The target is the TGS domain of guanylate binding protein 128up from Drosophila melanogaster.

Target sequence: RLQRIYTKPKGQLPDYNSPVVLHNERTSIEDFCNKLHRSIAKEFKYALVWGSSVKHQPQKVGIEHVLNDEDVVQIVK

Starting antibody Fv, numbered sequentially along each chain: VH: QVQLQESGAGLVKPSETLSLTCGVAGGSIKYADFSWIRQPPGKGLEWIGEIYSTGVTDYNPSLKSRVTISVDTSKSQFSLKLSSVTAADTAVYYCARKGDGGSSISAFHYWGQGTLVTVSS VL: DIQMTQSPSILSASVGDRVTITCRASQSIYKMLAWYQQKPGKAPTLVIYDATTLQSGVPSRFSGTESGTEFTLTISSLQPDDFATYYCQQDFDDTITFGQGTKLEIK

Folding the sequences together gives this model.
């Protein structure tokens, strides 16, 4: 099963037209970063997440945080 | 259970470099973020800086020119160097770790016991 | 920098009182606020994180609220063990700031 994760640039609406597709076994923030570009994970500070994987909208999470389908993610590096 | 322990010289001469190490036990430092926080005697808490699990650092702007935080993953340690110290740098220094292993990383769940560093001639 | 303005600086109260400590952020920080308790000679200990979530092992008489940029820590029935200094802390952006502290002392 596959999950769709949406990117959100700072100060902009989420990009719902270009989801990042993750395998359900590899759904961490680290996996999301590596799907975009492997250098992102090396510069990672934290992520802001909206969606069902978090209790608060948004929530500040670390690189091991597990994402859910249709989560919106802003990476801060 | 994660345990943090500060170590280093408790007395530093003016103009010299304050150097402390935080030992991390009972958990990996691989995916965690750590900070140094200080408290001058009788005063409040002041964040010094943070080192992210990737080795990226952020520093308090008021201290940034004098601070270096680094990590040695092979020793499960991270360190603080604060250069050109004055009497104003006398404080209890704490190391602290964000999160409890869950998703949220917006708070320091683990603190060392603190170590007093006195800057005196 | 996000500034955290904490009030009051000193709060005198009696055992059994309901007390409220307020922290105001200079901008939106969502729920990225924590409350710490510190007793003399000891490290701070976490009471509330994510504005309203009670840390494990903290008595249920402690609670946190959030409304816009105003955050409160409430102790519903003050106990002798609760006399301490309390700090709020934000961690929304790349810098971390603490409130000035509130010393809660016996009346």
């Amino acid at each position: 099963r596959l999950q769709r994760i949406y990117t959100k640039p700072k100060g902009q609406l989420p990009d719902y037209n270009s989801p990042v597709v993750l395998h359900n076994e590899r759904t961490s923030i680290e996996d999301f970063c590596n799907k975009l570009h492997r250098s992102i994970a090396k510069e990672f500070k934290y992520a802001l997440v909206w969606g069902s994987s978090v209790k608060h909208q948004p929530q500040k999470v670390g690189i091991e945080h597990v994402l859910n389908d249709e989560d919106v993610v802003q990476i801060v590096k | 259970q994660v345990q943090l322990q500060e170590s280093g010289a408790g007395l530093v001469k003016p103009s010299e470099t304050l150097s402390l190490t935080c030992g991390v036990a009972g958990g990996s430092i691989k995916y965690a973020d750590f900070s140094w926080i200080r408290q001058p005697p009788g005063k409040g808490l002041e964040w010094i800086g943070e080192i992210y699990s990737t080795g990226v650092t952020d520093y308090n702007p008021s201290l940034k020119s004098r601070v270096t935080i680094s990590v040695d993953t092979s020793k499960s340690q991270f360190s603080l160097k604060l250069s050109s110290v004055t009497a104003a740098d006398t404080a209890v220094y704490y190391c602290a770790r964000k999160g409890d292993g869950g998703s949220s990383i917006s708070a320091f769940h683990y603190w060392g016991q603190g170590t007093l560093v006195t800057v005196s001639s | 920098d996000i500034q955290m303005t904490q009030s009051p600086s000193i709060l005198s109260a009696s055992v059994g009182d309901r007390v409220t400590i307020t922290c105001r952020a200079s901008q939106s920080i969502y729920k990225m606020l924590a409350w710490y308790q510190q007793k003399p000679g000891k490290a701070p200990t976490l009471v509330i994180y994510d504005a309203t979530t009670l840390q494990s092992g903290v008595p249920s008489r402690f609670s946190g609220t959030e409304s816009g940029t105003e955050f409160t820590l409430t102790i519903s029935s003050l106990q002798p063990d609760d006399f301490a200094t309390y700090y709020c802390q934000q961690d929304f952006d790349d810098t971390i700031t603490f409130g000035q502290g509130t010393k809660l002392e016996i009346k």

All structures and binding effects described here come from computation, not measurement.

The first mutant combines heavy-chain Y31->K and Y52->D. In the starting design, Y31 rests against target I63 and E64, and Y52 against target K45. The predicted verdict is a greatly impaired binder. The mutant cannot be placed reliably on the target, so its contacts are unknown. Exchanging two aromatic rings for charged groups plausibly removes useful packing, and the starting sequence remains the working design.

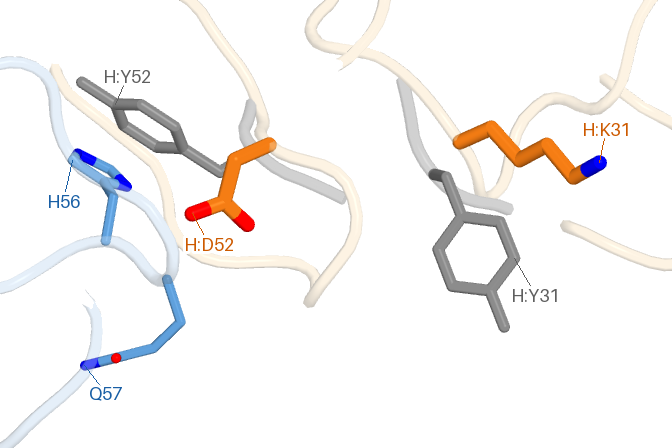
Heavy-chain Y31->K and Y52->D, with the old binder overlaid on the new pose, old side chains in gray, new ones in orange, and target H56 and Q57 in blue. Only one of the repeated predictions is pictured each time, with dashes for its possible hydrogen bonds; the description keeps to bonds found in a majority of the models.

The next mutant pairs heavy-chain V56->W with light-chain F92->L. The valine lies against target E43 and K45, while the phenylalanine only grazes target Y46 and K60. Following these replacements, the antibody is predicted to bind more weakly. The tryptophan touches target E43 and hydrogen-bonds to the backbone of target K42, and the leucine stays peripheral. Target K45 loses both its packing with heavy-chain position 56 and its salt bridge to light-chain D94, which may explain the decline. Neither replacement is kept.

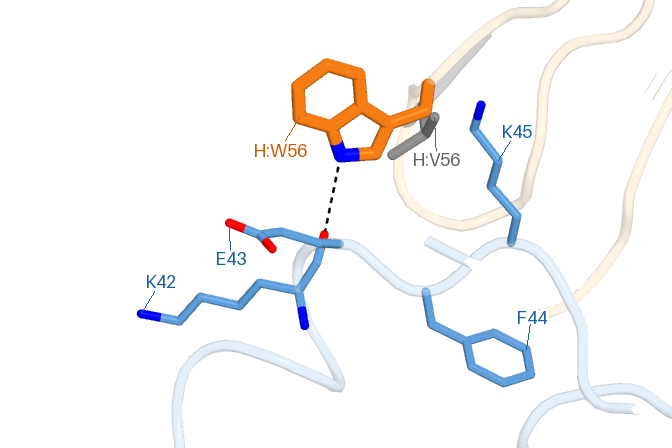
Heavy-chain V56->W beside target K42, E43, F44 and K45.

Heavy-chain D100->S changes a CDR-H3 residue that has no stable contact with the target. Carrying it, the antibody is expected to bind more readily, and this becomes the working design. The serine makes no stable contact either, so direct interactions do not explain the gain. Removing the charge might alter the loop's preferred shape or its electrostatics.

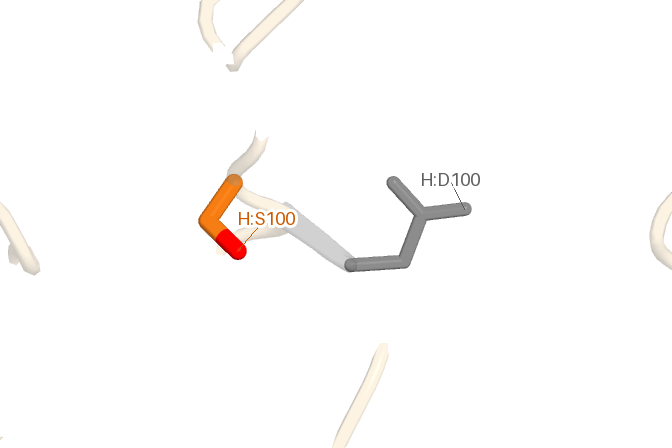
Heavy-chain D100->S, with the old binder overlaid on the new pose and no target residue near enough to draw.

Heavy-chain S106->V comes together with light-chain M32->F. The serine just brushes target K60, and the methionine lies across target P58, Q59 and K60. The pair enhances predicted affinity and joins the working design. The valine now packs against target K60, while the phenylalanine retains the methionine's partners and reaches target L48. Heavy-chain G102 gains a backbone hydrogen bond with target G62, and target Y46 trades its contacts with heavy-chain Y52 and light-chain D94 for heavy-chain I105. A lysine has a long hydrocarbon stem, so fuller nonpolar packing around target K60 is a plausible reason, though neither replacement can be credited alone.

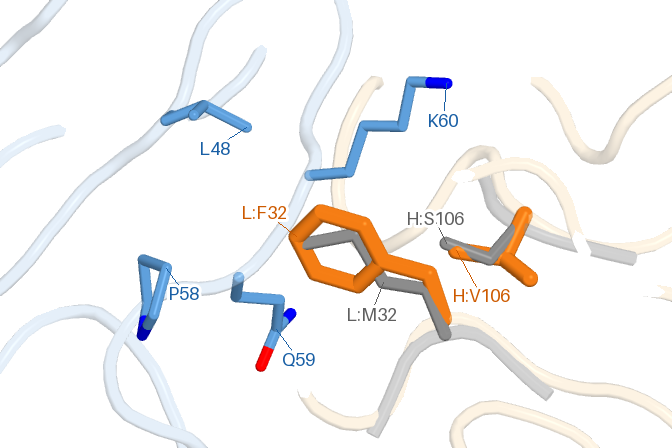
Light-chain M32->F and heavy-chain S106->V with target L48, P58, Q59 and K60.

Heavy-chain V56->E is combined with light-chain T53->D and D91->E. The valine touches target E43 and K45, the threonine hydrogen-bonds to target K55, and light-chain D91 holds target K60 through a salt bridge and a backbone hydrogen bond. Against the working design, this mutant's computed binding is judged far worse, and it is dropped. Light-chain D53 gains a salt bridge to target K55 and a hydrogen bond to target H56, but heavy-chain E56 only packs against target K45, and light-chain E91 loses the salt bridge. Glutamate's extra carbon may carry the charge out of position: conserving charge does not guarantee conserving geometry.

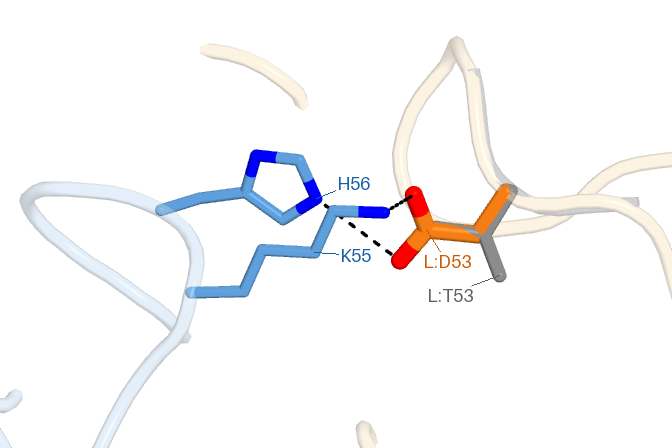
Light-chain T53->D beside target K55 and H56.

Light-chain F32->Y adds a hydroxyl to the ring that contacts target L48, P58, Q59 and K60. When it is introduced into the working design, predicted binding declines sharply. The tyrosine keeps only target K60 of those partners, and heavy-chain V106 loses its packing against that lysine. The site probably cannot accommodate a polar group at the ring's tip without rearranging, so phenylalanine stays.

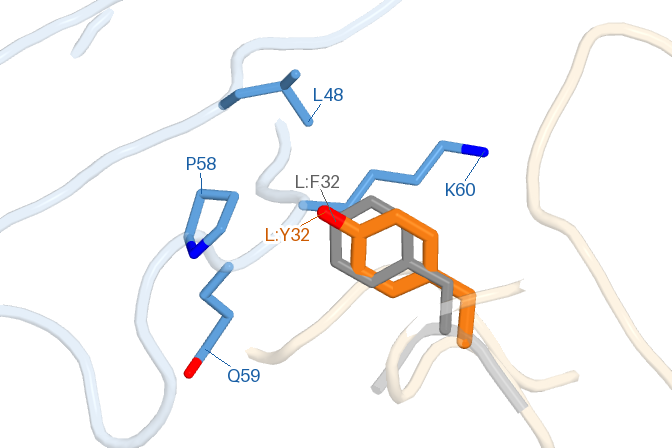
Light-chain F32->Y with target L48, P58, Q59 and K60.

Heavy-chain D33->Y and S103->Y replace an aspartate that skims target K45 and a serine whose backbone hydrogen-bonds to target Q59. The modelled verdict is an equivalent binder, leaving the working design unchanged. Heavy-chain Y33 packs against target K45 and hydrogen-bonds to its backbone, whereas heavy-chain Y103 gives up the serine's bond and hardly reaches target V61 and G62. Gains and losses may simply cancel.

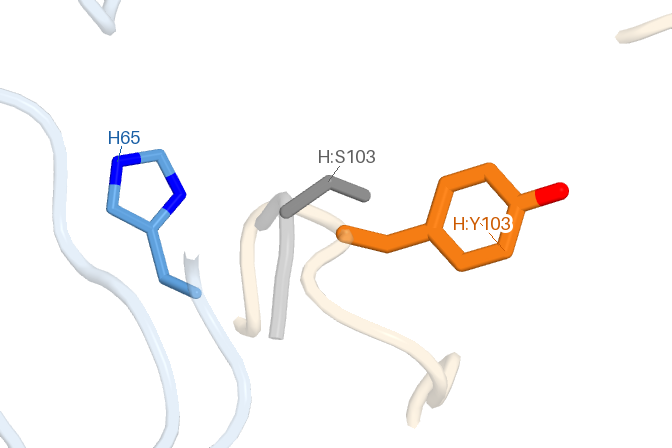
Heavy-chain S103->Y near target H65.

Heavy-chain G101->S adds a small side chain where glycine lightly touches target E64 and H65. Following this replacement, the antibody is predicted to bind about as strongly as before, and the mutant is set aside. The serine hydrogen-bonds to target E64 through both backbone and side chain, but heavy-chain G102 and S103 lose their backbone bonds to target G62 and Q59. The loop seems to exchange one set of bonds for another.

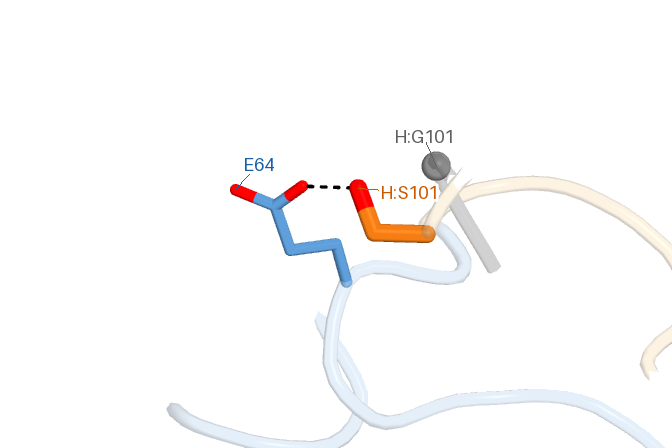
Heavy-chain G101->S beside target E64.

Another mutant carries heavy-chain Y31->R and I105->M with light-chain D50->Q. The tyrosine hydrogen-bonds to target E30 and rests on target I63 and E64. The isoleucine contacts target Y46, K60, V61 and G62, and the aspartate contacts target H56. So altered, the antibody is expected to bind much less readily, and nothing is carried forward. The arginine forms a salt bridge with target E64 but leaves E30 and I63, the methionine keeps a backbone bond to target K60 but stops packing against Y46 and K60, and the glutamine still touches target H56. The lost packing likely outweighs the new charge pair.

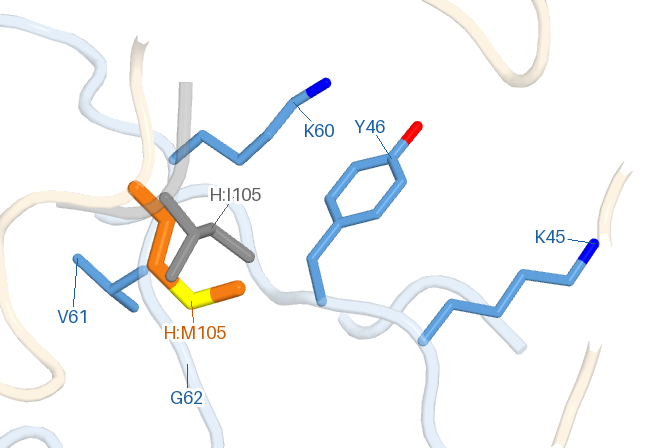
Heavy-chain I105->M with target K45, Y46, K60, V61 and G62.

Heavy-chain V56->Y and light-chain D50->Y place rings where valine meets target E43 and K45 and aspartate meets target H56. The pair greatly reduces predicted affinity and is discarded. Heavy-chain Y56 keeps only target E43. Light-chain Y50 packs against target H56 and Q59 and hydrogen-bonds to the backbone of target K60, yet heavy-chain I105 loses target Y46 and G62. The added bulk may make local contacts at the expense of the central fit.

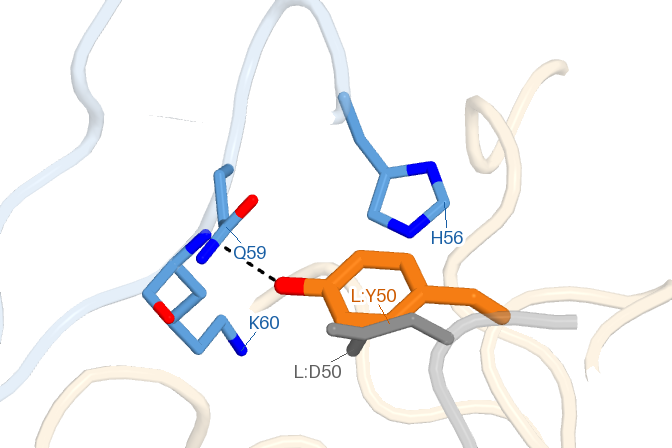
Light-chain D50->Y with target H56, Q59 and K60.

Heavy-chain V56->A and V106->T are tested with light-chain F32->M. The first valine touches target E43 and K45, the second touches target K60, and the phenylalanine spans target L48, P58, Q59 and K60. Computed binding is judged equivalent to that of the working design, which stands. The alanine retains target K45, the threonine retains target K60, and the methionine loses only target L48. The phenylalanine therefore seems dispensable in this combination, and threonine may serve because it is branched much like valine.

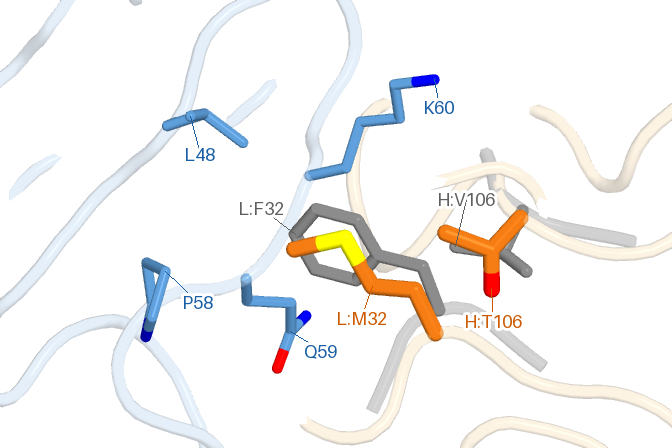
Light-chain F32->M and heavy-chain V106->T with target L48, P58, Q59 and K60.

Light-chain K31->L changes a lysine that leans on target H56. When it enters the working design, predicted binding holds steady. Leucine makes the same contact, suggesting that the hydrocarbon portion suffices and the positive charge contributes little. The lysine is retained.

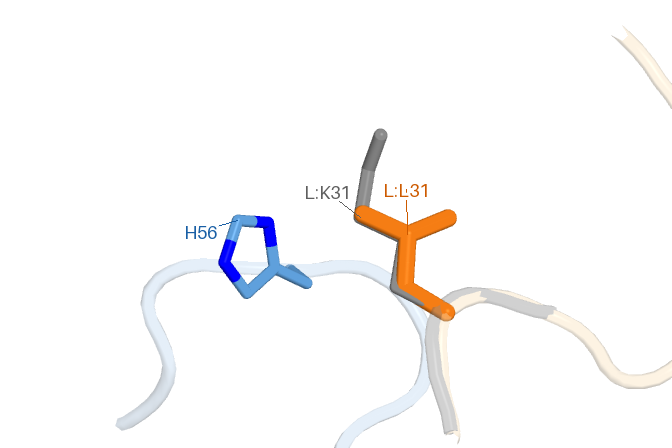
Light-chain K31->L beside target H56.

Heavy-chain Y31->N and V56->Y alter the tyrosine that engages target E30, I63 and E64 and the valine next to target E43 and K45. The predicted verdict is an impaired binder, so both are left behind. The asparagine still touches target I63 and E64 and hydrogen-bonds to E64 instead of E30, while the new tyrosine again misses target K45. Either the shorter reach at heavy-chain position 31 or the bulk at 56 could be responsible.

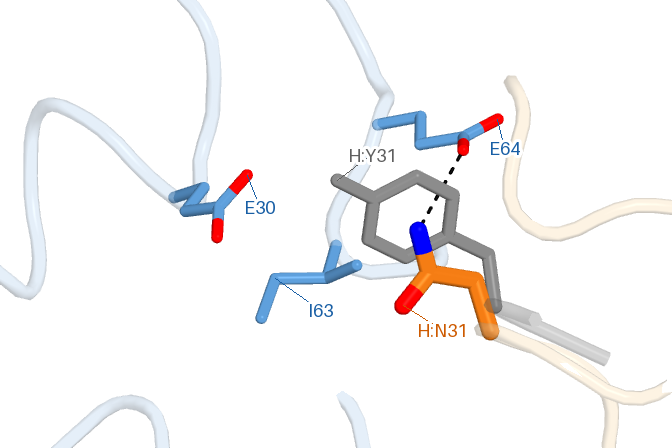
Heavy-chain Y31->N with target E30, I63 and E64.

Heavy-chain I105->Q puts an amide where isoleucine sits among target Y46, K60, V61 and G62. Following this replacement, the antibody is predicted to bind more weakly, and isoleucine stays. Glutamine preserves the backbone bond to target K60 and most of the packing but loses target Y46, and heavy-chain G102 and S103 lose their backbone bonds to the target. A branched nonpolar side chain probably fits this surface better, consistent with the packing that methionine also lost here.

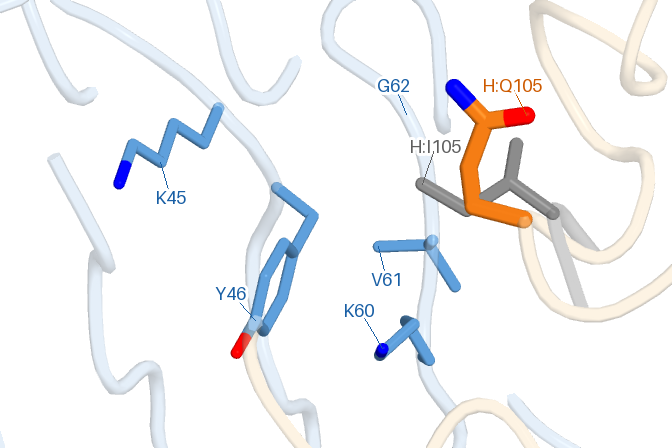
Heavy-chain I105->Q with target K45, Y46, K60, V61 and G62.

Heavy-chain V56->S and G101->S are joined by light-chain T52->D. The valine contacts target E43 and K45, the glycine grazes target E64 and H65, and the threonine grazes target H56. With these changes, the antibody is expected to bind slightly more readily, and all three enter the working design. Both serines make only glancing contact, while light-chain D52 forms a salt bridge with target K55 and a hydrogen bond to target H56. Light-chain D50 switches from packing against that histidine to bonding with it through its own backbone. The new charge pair is a plausible source of the small gain, though it is not tested alone.

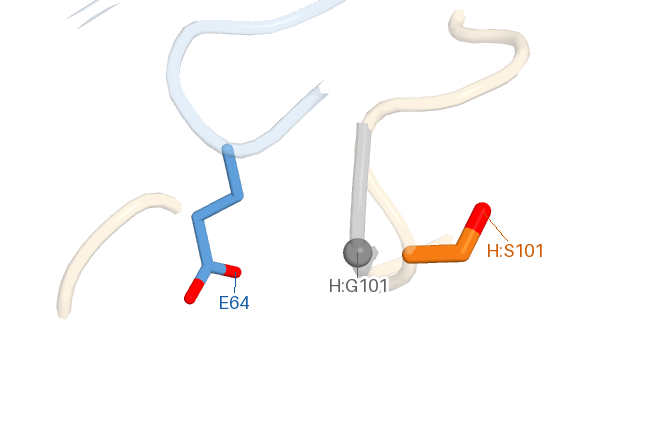
Heavy-chain G101->S near target E64.

Heavy-chain G102->H replaces the glycine that shares a backbone hydrogen bond with target G62. The replacement is neutral with respect to predicted affinity and is not adopted. The histidine gives up that bond and packs against target V66. Heavy-chain S104 gains contacts with target Q59 and K60 as heavy-chain Y31 loses target E30, so the changes appear to balance.

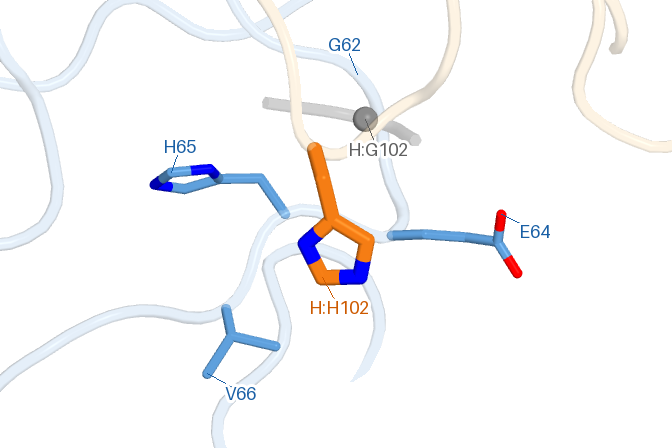
Heavy-chain G102->H with target G62, E64, H65 and V66.

The best design overall carries heavy-chain V56->S, D100->S, G101->S and S106->V with light-chain M32->F and T52->D. Its interface is modelled with confidence, and it is predicted to bind far better than the start.

Final sequence: VH: QVQLQESGAGLVKPSETLSLTCGVAGGSIKYADFSWIRQPPGKGLEWIGEIYSTGSTDYNPSLKSRVTISVDTSKSQFSLKLSSVTAADTAVYYCARKGSSGSSIVAFHYWGQGTLVTVSS VL: DIQMTQSPSILSASVGDRVTITCRASQSIYKFLAWYQQKPGKAPTLVIYDADTLQSGVPSRFSGTESGTEFTLTISSLQPDDFATYYCQQDFDDTITFGQGTKLEIK

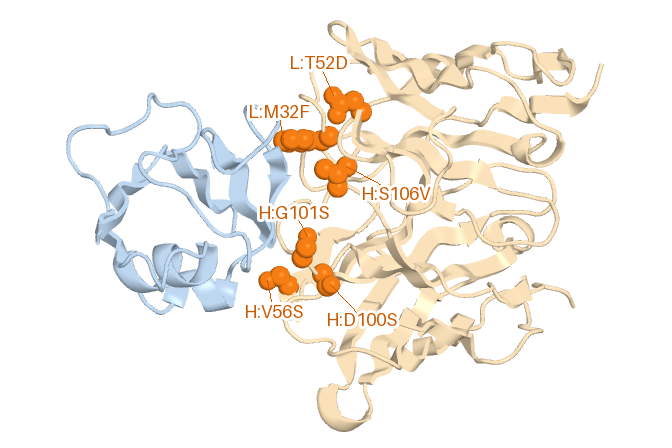
The final complex, with the target in pale blue, the antibody in pale orange, and side chains that differ from the start as orange spheres.

The predictions favor a binder built around target K60 and its neighbors. That means a branched nonpolar isoleucine at heavy-chain 105, a compact branched residue at heavy-chain 106, phenylalanine or possibly methionine at light-chain 32, and aspartate at light-chain 91 to meet the lysine's charge. On one flank, the favored design keeps heavy-chain Y31 against target E30, I63 and E64, heavy-chain T54 bonded to the backbone of target F44, and heavy-chain Y52 and D58 offering a ring and an acid to target K45. On the other, light-chain Y30 covers target P58, and an aspartate at light-chain 52 appears to suit target K55 and H56. Serine is preferred to aspartate at heavy-chain 100, despite making no stable contact.

The clearest things to avoid are tyrosine at light-chain 32 and glutamine at heavy-chain 105, each of which lowers predicted binding on its own. With less certainty, because they come only in combinations, the predictions also disfavor removing the heavy-chain tyrosines at 31 and 52, placing a large ring or glutamate at heavy-chain 56, using methionine at heavy-chain 105, and enlarging light-chain D50 or D91.